User: The target is the MTTase N-terminal domain of tRNA-2-methylthio-N(6)-dimethylallyladenosine synthase from Ehrlichia chaffeensis. Its sequence is: QGLYIKSYGCQMNVYDSLIMENIIKPLGFTVVNEPSEANIVILNTCHIREKASEKLYSELGKMRKIQETKDLTIVVAGCVAQAEGEQIFARAPFVDIVVGPQSIHTLPELIIKARR
The binder is an antibody Fv, a VH and a VL, with this starting sequence: VH: QVQLTESGPGLVAPSQSLSITCTVSGFSLTRSSVHWVRQPPGKGLEWLVVIWSRGDTDYNSALKSRLSISKDNSKSQVFLKMNSLQTDDTAMYYCARGGTFDYWGQGTTLTVSS VL: DIELTQSPATLSVTPGDSVSLSCRASQSVENHLHWYQQKSHESPRLLIKYAKTLASGIPSRFSGSGSGTDFTLSINSVETEDFGMYFCQQDESDAYTFGGGTKLEIK
Which part of the target does it meet?

Advisor: Mostly a helical surface rich in charge. H: reaches target R64 and E68, plus P93 in a loop. L: covers target K62 and K65 with acidic residues, while Y50 packs against S36 and I66. Numbering runs sequentially along each chain shown, so it is not an antibody numbering scheme. The outcomes discussed here rest on scoring the interfaces of predicted structures; structures and outcomes alike are computed, not measured.

User: In the first trial the parent is the starting design, and the substitution is S to W at position L:93. What does S93 do there?

Advisor: It sits in CDR-L3, where its backbone hydrogen-bonds to target K65. The substitution is predicted to be deleterious, so the parent stays. The model does not settle on a reliable placement for W93. A likely reason is size: a large aromatic ring replaces a small polar side chain in a spot that is already close to the target.

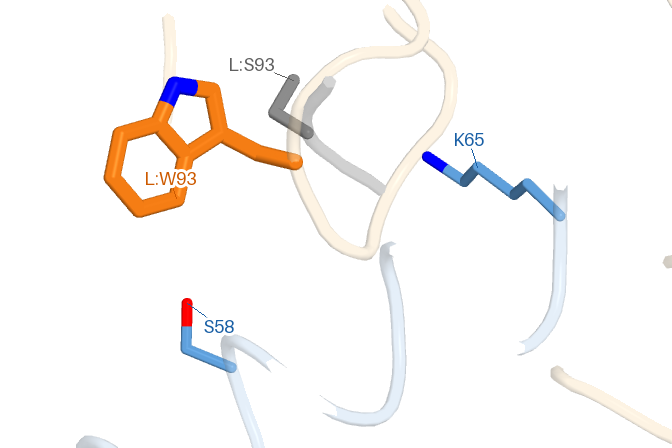
S to W at position L:93, with the old side chain in gray, the new one in orange, and target S58 and K65 in blue. Only one of the repeated predictions is pictured each time, with dashes for its possible hydrogen bonds; a bond that most other predictions lack is treated as absent in the text.

User: The second trial tests A to P at position L:95, on the same parent. Does A95 touch the target?

Advisor: Not steadily, although it lies in CDR-L3 close to residues that do. The trial is computed to be strongly unfavorable, and the parent is kept. P95 has no dependable modelled position, and the contacts don't explain the result. Proline stiffens a backbone, so it may disturb the loop that carries its neighbors.

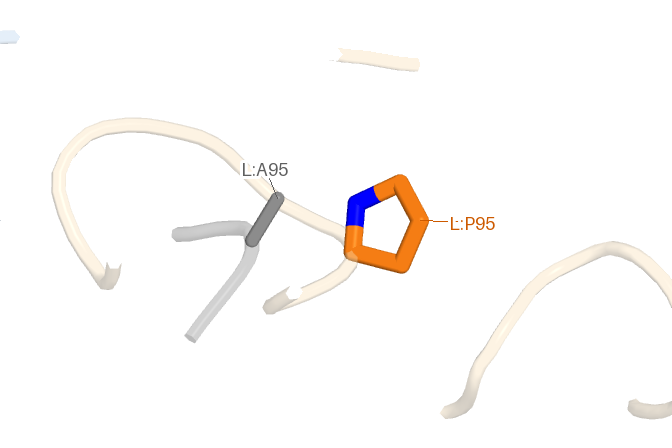
A to P at position L:95, where no target residue is close enough to be drawn.

User: The third trial pairs S to K at position H:32 with E to D at position L:92. What do the old residues contribute?

Advisor: S32, in CDR-H1, only just reaches target E68. E92, in CDR-L3, packs against target K62 and forms a salt bridge with it. Together the two substitutions are predicted to be beneficial, and this design becomes the parent. K32 now hydrogen-bonds to the backbone of target E68, D92 keeps both of E92's contacts, and the backbone of H:G99 gains a hydrogen bond to E68. The added contacts on the H: side may account for the gain, but the pair was changed at once, so neither substitution can be credited alone.

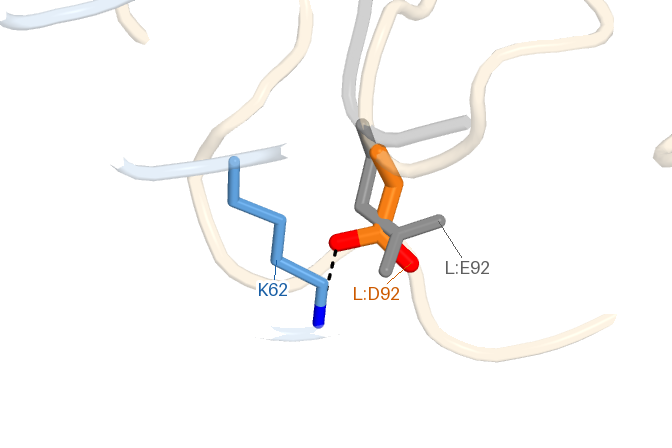
E to D at position L:92, beside target K62.

User: The fourth trial puts N to R at position L:31 on that new parent. What is N31 doing?

Advisor: It is in CDR-L1 and makes only slight contact with target E34 and S36. The substitution is predicted to strengthen binding, and it is carried forward into a new parent. R31 packs against target E34 and forms a salt bridge with E37. The probable reason is charge: a positive side chain now faces two acidic target residues.

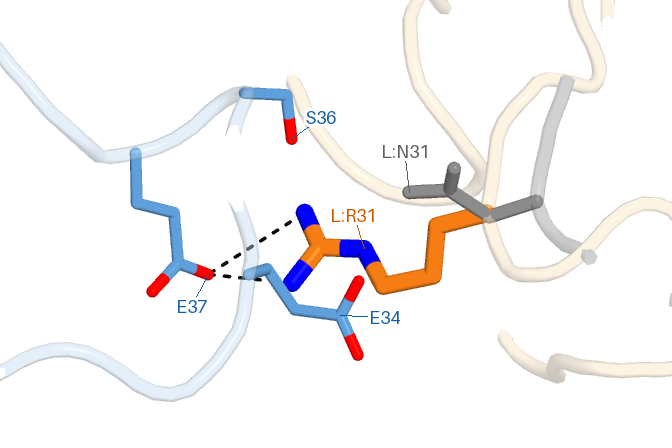
N to R at position L:31, near target E34, S36 and E37.

User: The fifth trial combines G to L at position H:99 with S to P at position L:93. Which contacts are at stake?

Advisor: Two backbone hydrogen bonds: one from G99, in CDR-H3, to target E68, and one from S93 to target K65. The pair is predicted to weaken binding severely, so the parent is unchanged. Neither new residue is placed with confidence. Both positions swap a small residue for a bulkier or stiffer one, which could upset those backbone contacts, but the trial cannot say which change does the harm.

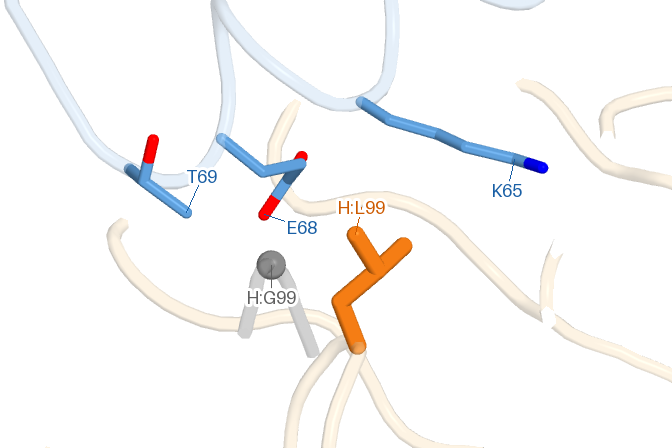
G to L at position H:99, with target K65, E68 and T69.

User: In the sixth trial, S to T at position H:33 comes with Y to E at position L:50. What do S33 and Y50 hold?

Advisor: S33, in CDR-H1, hydrogen-bonds to target E68 through both its backbone and its side chain. Y50, in CDR-L2, packs against target S36 and I66. The trial is computed to be highly unfavorable, and the parent remains. Both new residues lack a trustworthy pose. Swapping an aromatic ring for a charged chain beside I66 is a plausible cause, yet the S33 change is not separated from it.

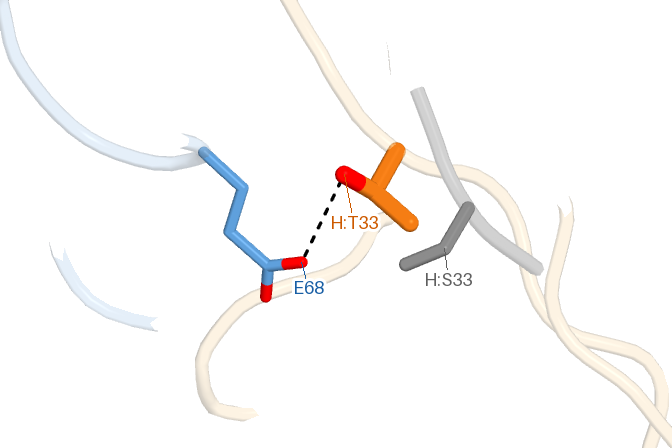
S to T at position H:33, next to target E68.

User: The seventh trial returns to position L:93, now S to F by itself. Is the role of S93 the same in this parent?

Advisor: Yes, its backbone still bonds to target K65. The substitution is predicted to be strongly deleterious, leaving the parent as it was. F93 cannot be positioned reliably. As with W at this position, a bulky aromatic side chain probably does not suit the space that serine fills.

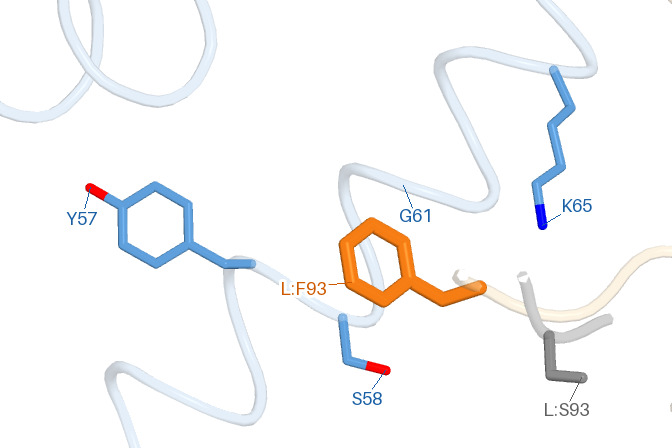
S to F at position L:93, laid onto the earlier design's pose, with target Y57, S58, G61 and K65.

User: The eighth trial is E to F at position L:30. What surrounds E30?

Advisor: E30, in CDR-L1, forms a salt bridge with target K62, though it also sits near the like-charged E59. Replacing it is predicted to weaken binding by a wide margin, and the parent holds. F30 has no well-defined predicted position. Phenylalanine carries no charge, so it cannot replace the salt bridge to K62; that loss seems to outweigh any relief from being near E59.

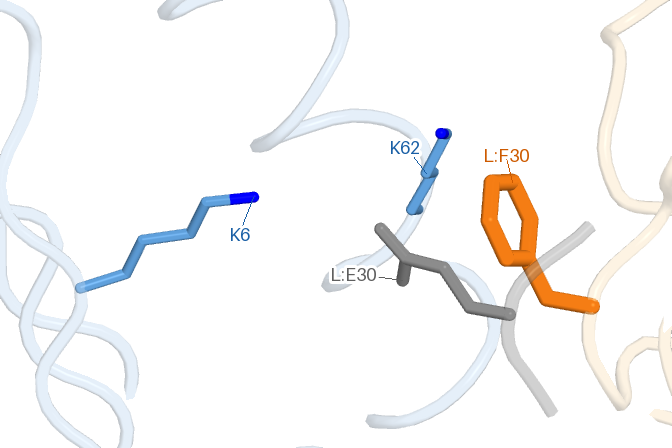
E to F at position L:30, with target K6 and K62.

User: The ninth trial makes Y to N at position L:50, this time with nothing else changed. What would N have to replace?

Advisor: It would have to replace the packing of Y50 against target S36 and I66. The outcome is computed to be very unfavorable, so the parent carries on. N50 is not confidently placed. Asparagine is smaller and has no ring, so it probably offers too little surface to cover I66.

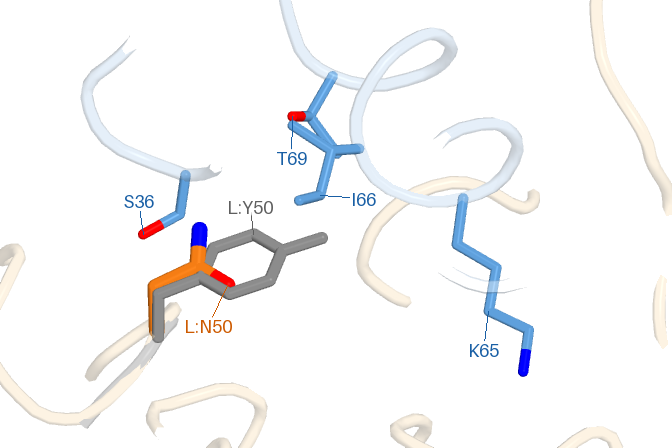
Y to N at position L:50, laid onto the earlier design's pose, with target S36, K65, I66 and T69.

User: The tenth trial keeps a greasy side chain there: Y to I at position L:50. The same contacts are in question, I take it?

Advisor: They are: target S36 and I66. This substitution too is predicted to be heavily deleterious, and the parent does not change. I50 has no dependable pose either. Isoleucine is hydrophobic but lacks tyrosine's ring and hydroxyl, which suggests that greasiness alone is not enough here.

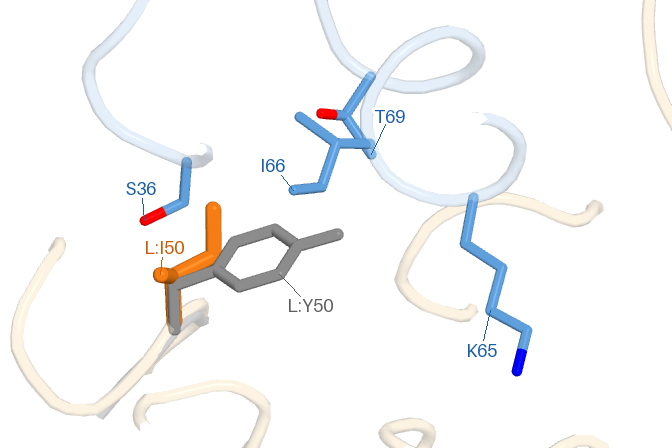
Y to I at position L:50, laid onto the earlier design's pose, with target S36, K65, I66 and T69.

User: The eleventh trial joins T to I at position H:100 with S to L at position L:93. What does T100 add?

Advisor: Little: T100, in CDR-H3, makes marginal contact with target T69, while S93 keeps its backbone bond to target K65. The pair is predicted to be strongly deleterious, and the parent is retained. Neither new side chain is modelled with confidence. Both substitutions trade a polar residue for a greasy one, which may fit this charged surface poorly, but their effects are not separated.

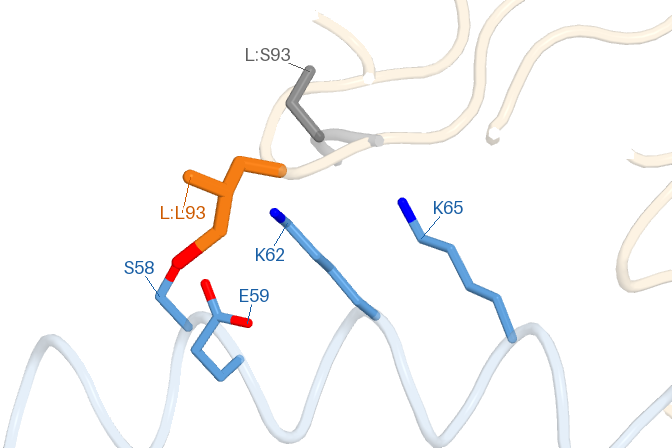
S to L at position L:93, with target S58, E59, K62 and K65.

User: The twelfth trial is D to E at position L:91, which keeps the charge. What does D91 touch?

Advisor: It touches target K65, packing against it and hydrogen-bonding to it through the backbone. The substitution is computed to be markedly unfavorable, so the parent stands. E91 gets no reliable placement. Since the charge is the same, the longer side chain is the likeliest culprit.

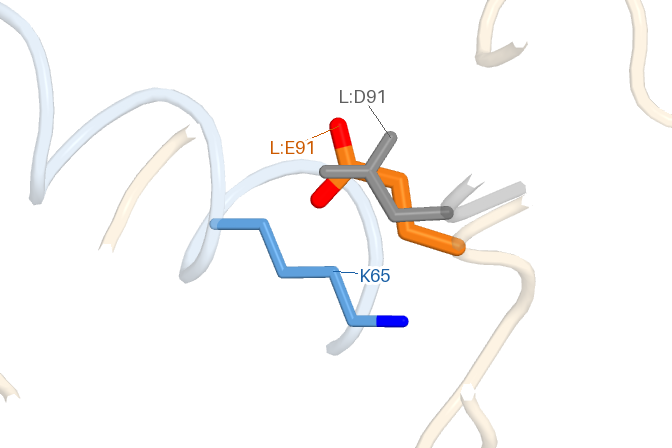
D to E at position L:91, beside target K65.

User: The thirteenth trial moves to the heavy chain, with R to Y at position H:54. What is R54 doing in this parent?

Advisor: R54, in CDR-H2, packs against target P93. The substitution is predicted to be beneficial, and the design that carries it is the new parent. Y54 packs against both P93 and F94. An aromatic ring plausibly suits this nonpolar patch better than a charged chain does.

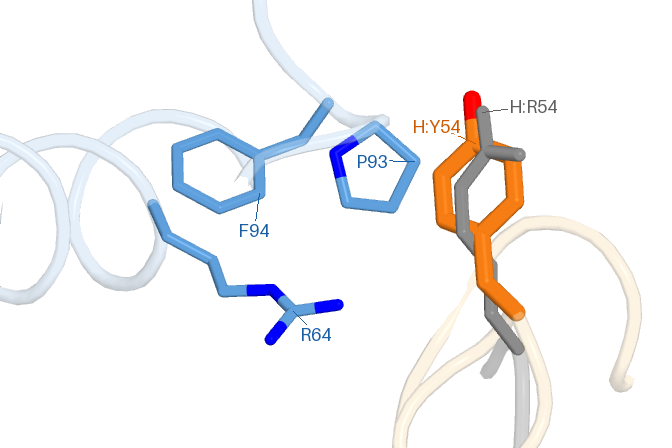
R to Y at position H:54, with target R64, P93 and F94.

User: The fourteenth trial combines Y to H at position L:50 with D to E at position L:91. Are the old contacts unchanged?

Advisor: They are. Y50 packs against target S36 and I66, and D91 packs against K65 and bonds to it through its backbone. The pair is predicted to weaken binding greatly, and the parent is not replaced. Neither new residue has a firm pose. D to E was already strongly unfavorable alone, so it may explain much of this; what histidine does by itself stays open.

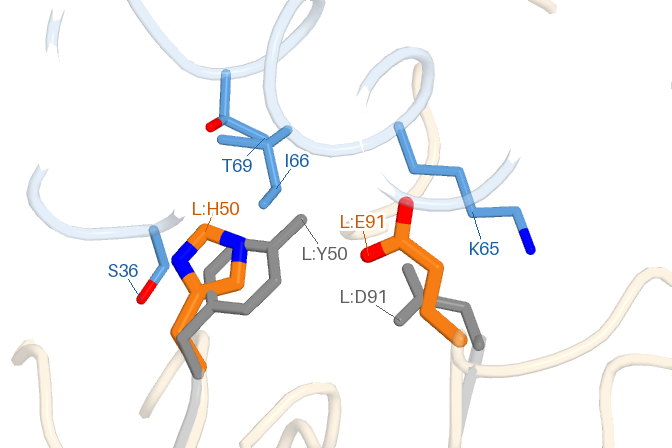
Y to H at position L:50 and D to E at position L:91, laid onto the earlier design's pose, with target S36, K65, I66 and T69.

User: The fifteenth trial takes K back to S at position H:32. What does K32 hold now?

Advisor: Its side chain hydrogen-bonds to the backbone of target E68. The substitution is predicted to be deleterious, so the parent keeps its lysine. S32 again makes only faint contact with E68. The loss of that hydrogen bond is the probable reason, and this trial, unlike the third, tests position 32 alone.

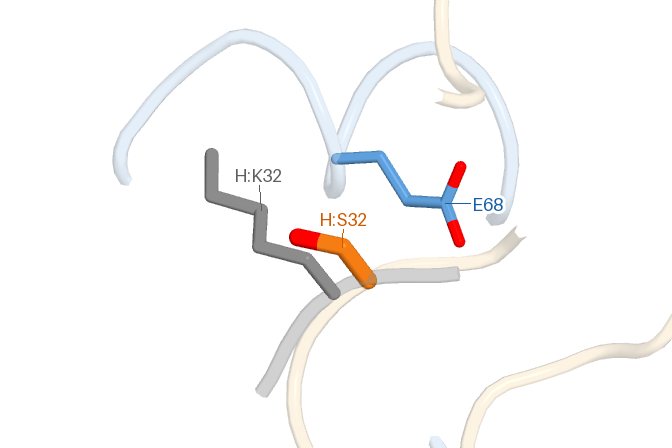
K to S at position H:32, near target E68.

User: Which design is the overall best, and how does it differ from the start?

Advisor: It is the parent from the thirteenth trial, with K32 and Y54 in H: and R31 and D92 in L:. It is predicted to bind far better than the starting design, through an interface modelled with confidence. Its sequence is: VH: QVQLTESGPGLVAPSQSLSITCTVSGFSLTRKSVHWVRQPPGKGLEWLVVIWSYGDTDYNSALKSRLSISKDNSKSQVFLKMNSLQTDDTAMYYCARGGTFDYWGQGTTLTVSS VL: DIELTQSPATLSVTPGDSVSLSCRASQSVERHLHWYQQKSHESPRLLIKYAKTLASGIPSRFSGSGSGTDFTLSINSVETEDFGMYFCQQDDSDAYTFGGGTKLEIK

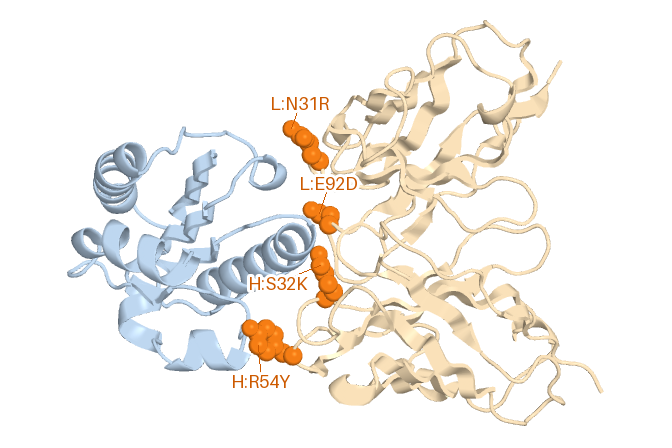
The whole final complex, with the target in pale blue, the binder in pale orange, and the side chains that differ from the start as orange spheres.

User: So what does this target want from a binder?

Advisor: The predictions favor charge matched to charge. Target K62 and K65 call for acidic residues from L:, and E30 and D91 both look hard to replace: F fails at 30, and even E fails at 91. At position 92, D and E make the same contacts, so the preference is unsettled. Near target E34 and E37, R at L:31 is favored over N.

Position L:50 wants tyrosine. N and I are each strongly unfavorable alone, while E and H were tried only alongside other changes. Position L:93 wants a small serine: W and F fail alone, and P and L fail in pairs. Proline at L:95 is also best avoided.

On H:, the predictions favor K at position 32, reaching the backbone of target E68, and an aromatic residue at position 54, against P93 and F94. S33 and G99 also bond to E68 and are sensibly kept, though their replacements were only tested in pairs. W52, packing along R64, K65 and E68, and D56, paired with R64, complete the modelled contact but were never varied, so their importance is an expectation.